Substitutions in a nanobody against a Flavobacterium histidine kinase

The target is a histidine kinase from Flavobacterium, possibly a single domain of it: MEQPNIEYFEKLSNNNVSFKQKLIDIVKYEFPLELSDYESLIKNDKLKEASEIVHKLKHKIGVLGMTNSYVLAETFEHSLRDGGTENQAEFESVLVTVKVFIDQL

The starting nanobody, numbered sequentially along its chain, is: EVQLVESGGGVVQPGGSLRLSCAASGFIFRIYIMYWYRQAAGIERELIASISRSGITKYVDSVKGRFTISRDNSENTMYLQMNSLRAEDTGLYYCTAFSLKPVGPGQYEASDYWGQGTLVTVSS

The predicted pose of the binder on its target:
Amino acid sequence: MEQPNIEYFEKLSNNNVSFKQKLIDIVKYEFPLELSDYESLIKNDKLKEASEIVHKLKHKIGVLGMTNSYVLAETFEHSLRDGGTENQAEFESVLVTVKVFIDQL
Amino acid sequence: EVQLVESGGGVVQPGGSLRLSCAASGFIFRIYIMYWYRQAAGIERELIASISRSGITKYVDSVKGRFTISRDNSENTMYLQMNSLRAEDTGLYYCTAFSLKPVGPGQYEASDYWGQGTLVTVSS
């Protein structure tokens, strides 16, 4: 299973500790809210609105270096816009992995 | 042009209060995480408080219960209410604004803006 990492944050921050912490803060502040919004929208079958949240989650996945999971999320995002749920189970597995990682940062 | 202008610093006795303001211009304030840092003489800048775009706050232990960070997106302004001030709170207080924006697949651009600081002196 593809695992998240902060190598991209380290690259962007170029050894600036405060800058790196600010990058970490973005995911720690925003991911839990986006996850909660996603879960609510899916539960209520609001697929188009869910696609907008998946768009945001996709970018969190990408900035955590999960290139394969980014593509999976993008396919799911597009499926939701078309009224489908292709890759939903796989996407939700990625979210669990990301949540565990973010909680330990 | 981007500007962050701190104000409200000054000289105050221990146990006193000050309210700092950070007026922002030249960027979309509401999509930035906002921070207060301070720098005492001879020490590196230290984070003291942050507030997310949705209003979630975080504080270092040394200021918890004494300082309150807030933001008013309609006025493009962030505040720091400082109560029960101590001599160790003396320093130059900086406002910063931070965002990370996607600019392509897997590509991101960070913005990290800093003000010039406002001086707080706590002395008896």

Every structure and every effect on binding here is a computer prediction, not a measurement.

The first step makes Y35R/S50M/S99F/Y108M in the nanobody, and predicted binding is greatly reduced. In the starting design, Y35 hydrogen-bonds to target D25 and S50 to target Y29, while Y108 in CDR3 lies among target Y8, H59, G62 and V63. The variant cannot be placed reliably, so its contacts are unknown. The starting design remains the incumbent, the best so far and the basis for the next step.

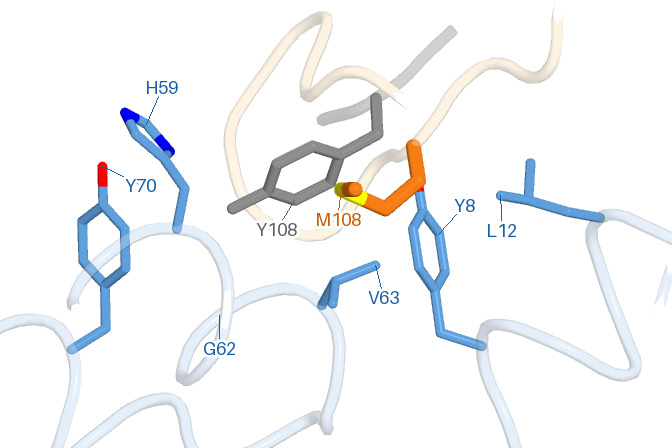
Y108M is overlaid on the earlier pose near target Y8, H59 and V63, with the old side chain gray, the new one orange and target residues blue. In every panel, a dashed line is a polar contact in that particular model; the text goes by what most predictions agree on, which may be fewer bonds.

Step 2, I33L/S52M/L100G/G106E, is predicted to weaken binding sharply. Glycine removes the L100 side chain that rests on target L23, I26 and V63. That is a plausible cost, but without a dependable model it cannot be separated from the other changes.

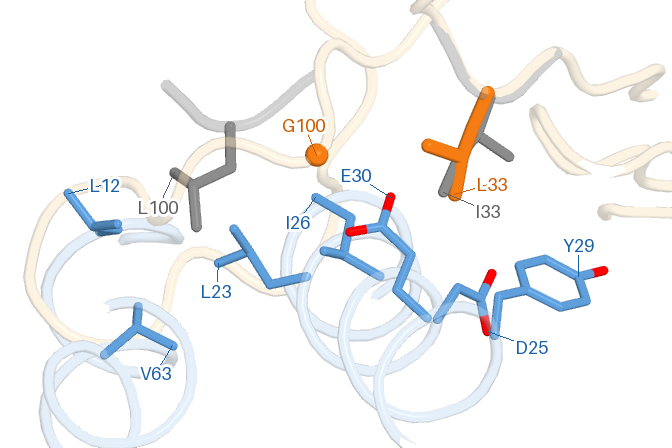
L100G and I33L are overlaid on the earlier pose beside target L23, I26, Y29 and V63.

With I33V/Y35W/S52I/Y108I in step 3, predicted binding is reduced. The shorter V33 keeps target I26 but no longer reaches Y29, which also loses its contacts with binder S50 and I56. I108 retains the backbone hydrogen bond to target Y8 while giving up H59 and G62. Thinner coverage of target Y29 may contribute.

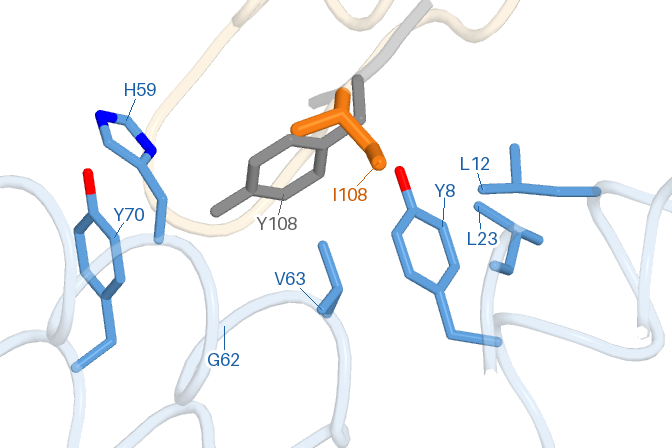
Y108I is shown with target Y8, L12, H59 and V63.

Step 4 tries S52Y/I56Y/F98Y/L100I, and predicted binding falls steeply. The original S52 and I56 in CDR2 meet target Y29, while F98 and L100 share target L23 and I26. Added bulk could crowd these sites, although the variant's placement is too uncertain to tell.

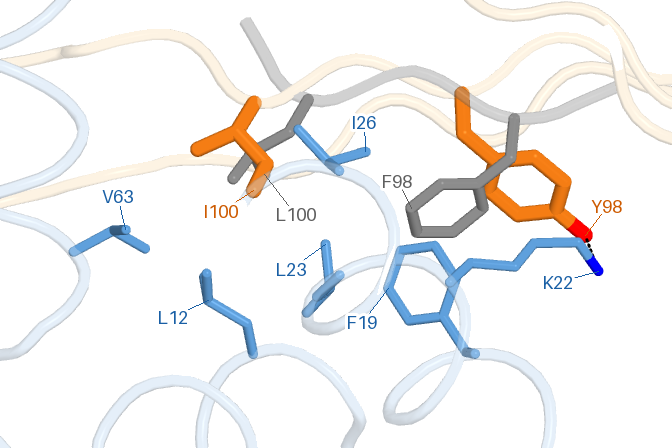
F98Y and L100I appear with target F19, K22, L23 and I26.

Y35N/P105D, in step 5, is predicted to weaken binding greatly, and no trustworthy complex emerges. Asparagine lacks the ring that Y35 lays against target K22 and D25, while aspartate adds a charge where P105 grazes target Y70. Either could be responsible.

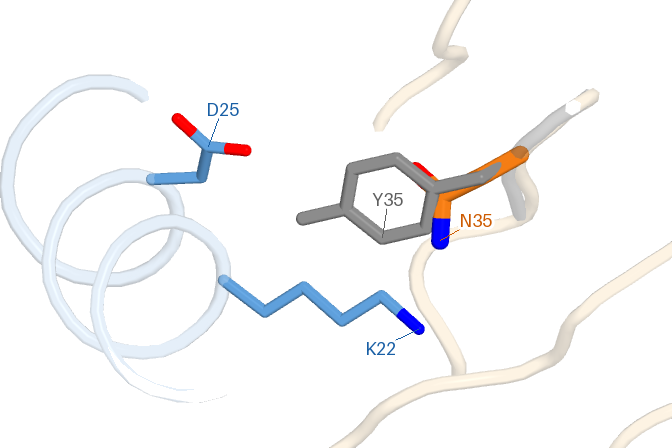
Y35N is overlaid on the earlier pose next to target K22 and D25.

In step 6, S52D/T96L/F98I/Y108N leaves predicted binding much reduced. Leucine cannot supply the hydroxyl with which T96 can hydrogen-bond to target K22, and both F98 and Y108 lose their rings. The new arrangement is unresolved, so the cause stays open.

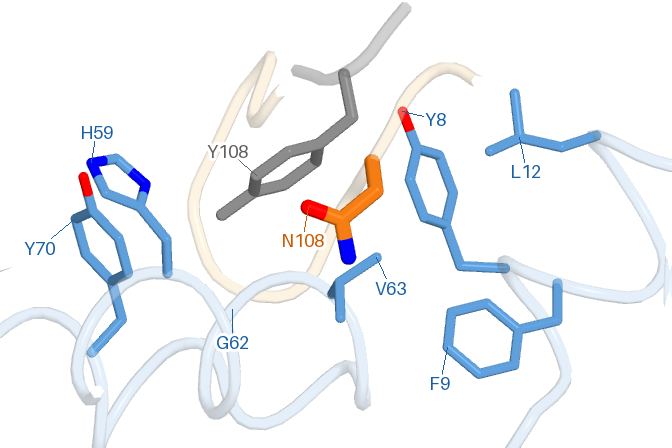
Y108N is overlaid on the earlier pose among target Y8, H59, G62 and V63.

Step 7, I33F/K58R/F98V, is predicted to strengthen binding and becomes the incumbent. F33 in CDR1 keeps target I26 and Y29 and extends to E30. Where K58 only skims target Y29, R58 lies against it and forms a hydrogen bond. V98 holds target F19 and K22 but releases I26 and L23, the latter now met by binder A110. The gains near target Y29 may outweigh that loss, or valine may simply fit better; the substitutions are not tested separately.

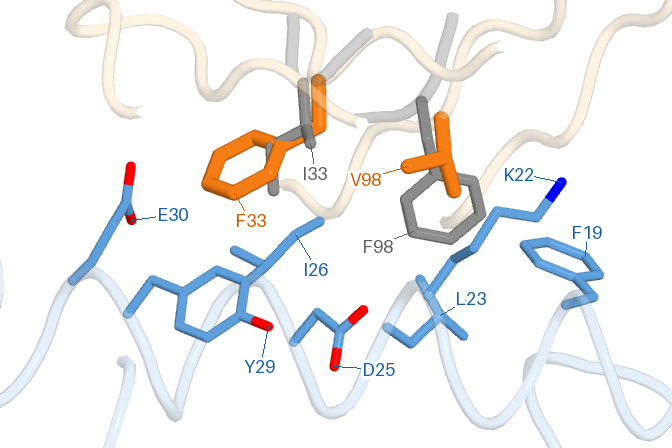
F98V and I33F are shown with target F19, K22, I26, Y29 and E30.

After V98Y/D112E in step 8, predicted binding is reduced. Y98 touches the same target F19 and K22 as valine despite its size. E112 loses the salt bridge to target K22, and that lysine trades a hydrogen bond with binder T96 for one with Y37. The large ring may be disturbing the polar network around the lysine.

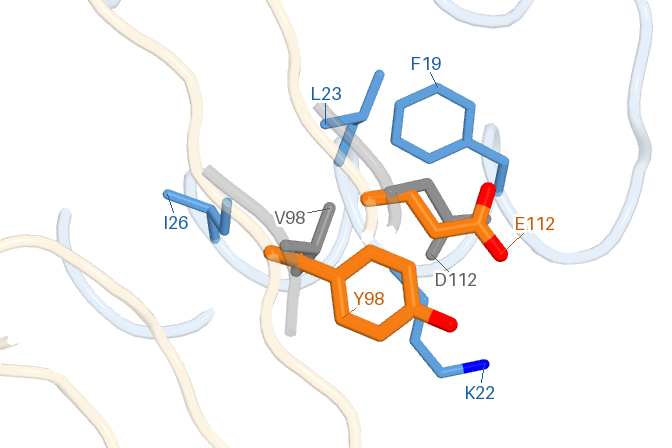
V98Y and D112E appear beside target F19 and K22.

Step 9 introduces S99T/G106L, and predicted binding is improved, so both are carried forward. G106 offers only a backbone hydrogen bond to target Y8, whereas leucine covers target G62, T67 and Y70. T99, like serine, stays at the fringe of target L23 and I26. Burial of the leucine is the likelier explanation, even though some contacts elsewhere in CDR3 lapse.

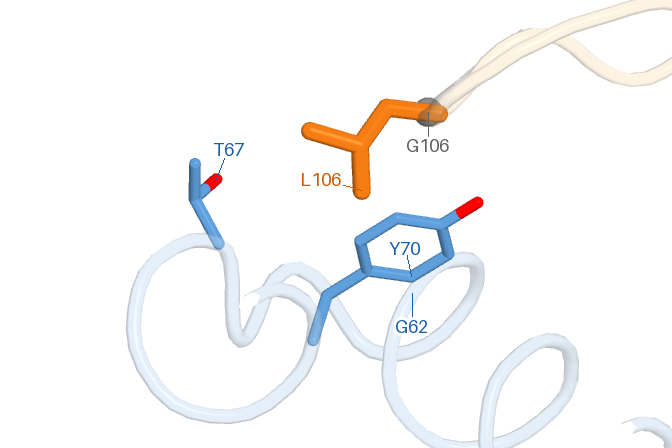
G106L is shown against target G62, T67 and Y70.

For Y35E/P105L/S111Y in step 10, predicted binding drops far below the incumbent's. E35 forms a salt bridge with target K22 and L105 reaches target G62, T67 and Y70, while Y111 finds no lasting partner. However, the nanobody shifts, losing the Y35 hydrogen bond to target D25 and the packing of F33, R58 and L100 against target E30, Y29 and V63, respectively. Attractive local contacts apparently do not repay disruption across the interface.

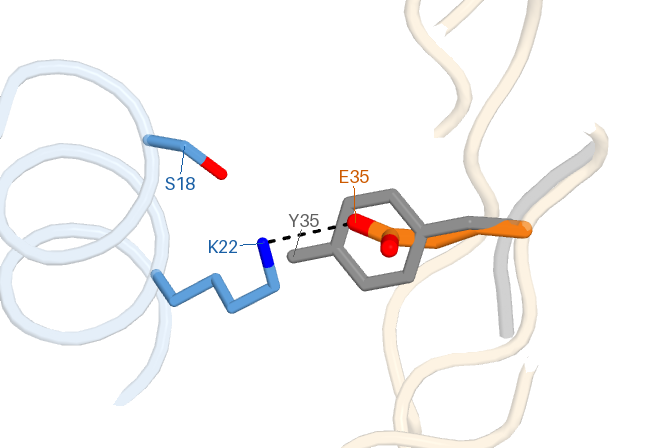
Y35E is shown near target S18 and K22, with the old binder overlaid on the new pose.

Step 11, I28T/F33Y/Q107T/D112E, is predicted to strengthen binding and supplies the new incumbent. Y33 preserves the ring's contacts with target I26 and E30 and adds a hydrogen bond to E30, a natural partner for a hydroxyl. E112 keeps the salt bridge to target K22, which also gains a hydrogen bond with framework Y37 of the binder. T28 is off the interface and T107 at its edge, making Y33 and E112 the likelier contributors. Since glutamate is accommodated here, suspicion for step 8 falls more on V98Y.

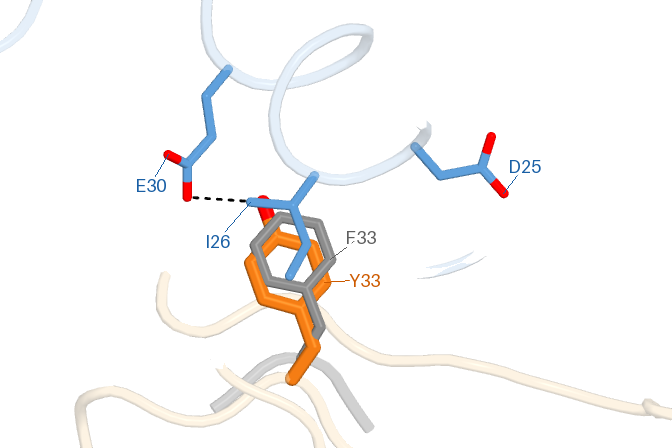
F33Y appears with target D25, I26 and E30.

With Y33K/Y35P/R53Y/T99M in step 12, predicted binding is severely reduced. Target E30 loses both its hydrogen bond from Y33 and its salt bridge with R53, and P35 hardly reaches target K22. Stripping partners from these charged residues probably matters, and proline may also strain the backbone.

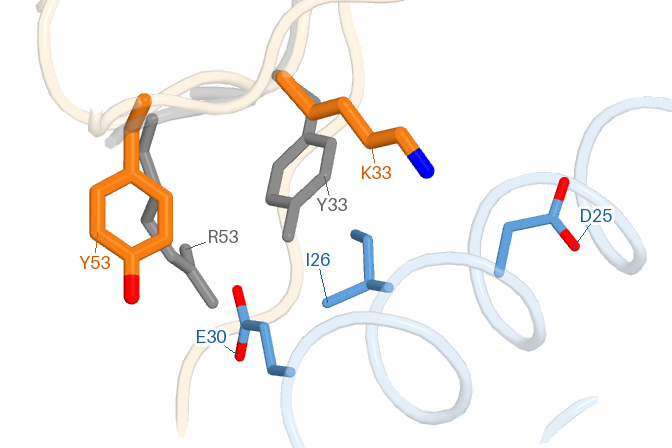
Y33K and R53Y are shown near target D25, I26 and E30.

Step 13 restores starting residues through Y33I/R58K/E112D and is predicted to weaken binding. I33 touches target I26 but not E30. K58 still meets target Y29, and D112 still pairs with target K22, although binder Y37 loses its bond to that lysine. Binder R53 also ends up near the like-charged target K60. The pattern supports the value of Y33 without isolating it.

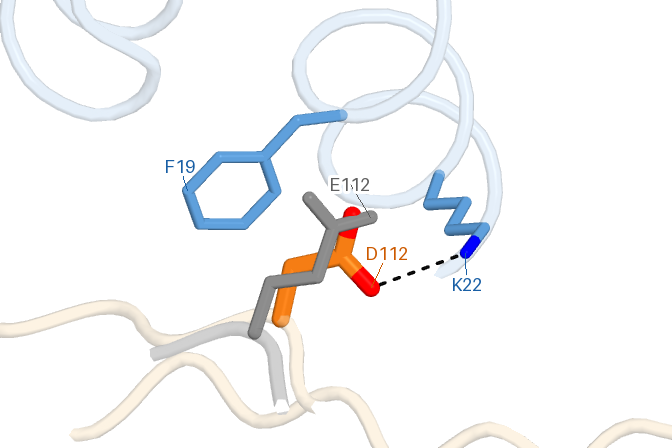
E112D appears beside target F19 and K22.

Y35W/V98F/P102H/L106N, in step 14, greatly reduces predicted binding. W35 and F98 both gain contact with target I26, and H102 stays against target H59 as proline does, but N106 largely withdraws from target G62, T67 and Y70. Losing the leucine, or crowding by the larger rings, may cost more than the extra contacts return.

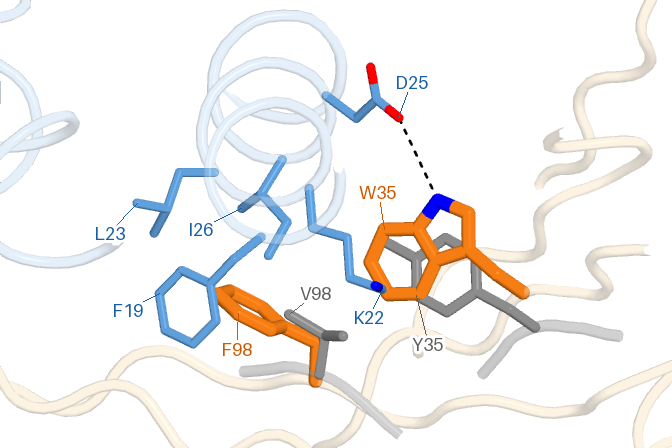
V98F and Y35W are shown with target F19, K22, D25 and I26.

Step 15 makes Y108M/S111M, and predicted binding is essentially unchanged, so the incumbent stays. M108 keeps the backbone hydrogen bond to target Y8 and the packing against Y8, L12 and V63, but loses tyrosine's contacts with target H59 and G62 and its hydrogen bonds to the target backbone. M111 remains peripheral to target F19. In this setting, nonpolar filling and the backbone bond appear sufficient at position 108.

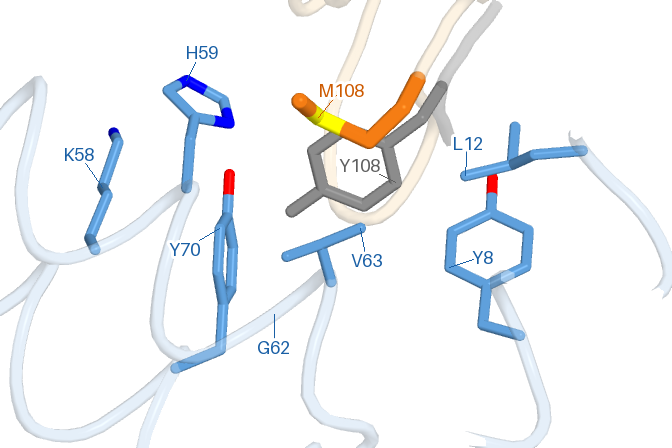
Y108M appears among target Y8, L12, H59, G62 and V63.

In step 16, R58N/V98F/T99Q/L106G is predicted to weaken binding substantially. N58 lets go of target Y29, Q99 has no consistent partner, and G106 vacates target G62, T67 and Y70. F98 again adds target L23 and I26 without rescuing the design. As in step 14, V98F accompanies removal of L106, so their effects remain entangled.

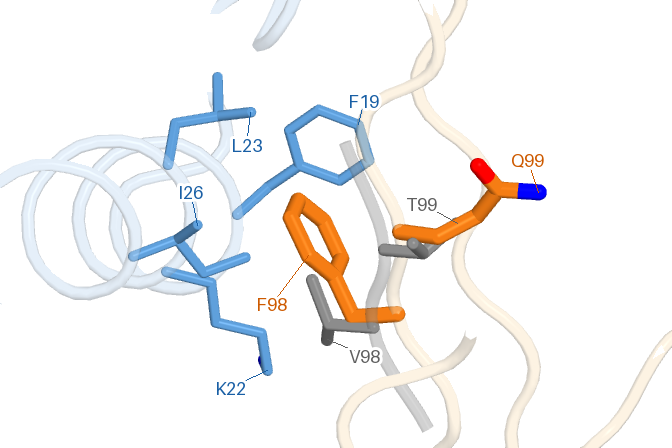
V98F and T99Q are shown beside target F19, K22, L23 and I26.

The best design overall comes from step 11. It carries I28T/I33Y/K58R/F98V/S99T/G106L/Q107T/D112E relative to the start, with much improved predicted binding and a confidently modelled interface. Its sequence is: EVQLVESGGGVVQPGGSLRLSCAASGFTFRIYYMYWYRQAAGIERELIASISRSGITRYVDSVKGRFTISRDNSENTMYLQMNSLRAEDTGLYYCTAVTLKPVGPLTYEASEYWGQGTLVTVSS

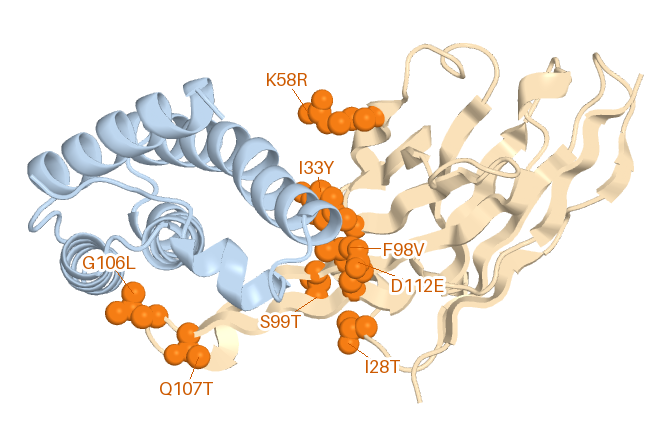
The whole final complex has the target in pale blue and the binder in pale orange, with side chains that differ from the start as orange spheres.

Against this largely helical surface, the predictions favor polar partners for target E30, Y29 and K22. Binder position 33 does best with an aromatic ring that covers target I26 and can donate a hydrogen bond to E30, supported by the positive charge of binder R53. Arginine at 58 suits target Y29. Around target K22, the favored arrangement is an acidic residue at 112, tyrosines at 35 and 37, and a compact valine at 98.

The predictions also favor nonpolar coverage from CDR3: leucine at 106 for target G62, T67 and Y70, and tyrosine or methionine at 108 for target Y8, L12 and V63, with binder L100, P102 and A110 completing the surface. They argue against replacing Y35, returning a ring to position 98, making position 106 small or polar, or removing the partners of target E30. Each of these preferences is inferred from substitutions made in combination.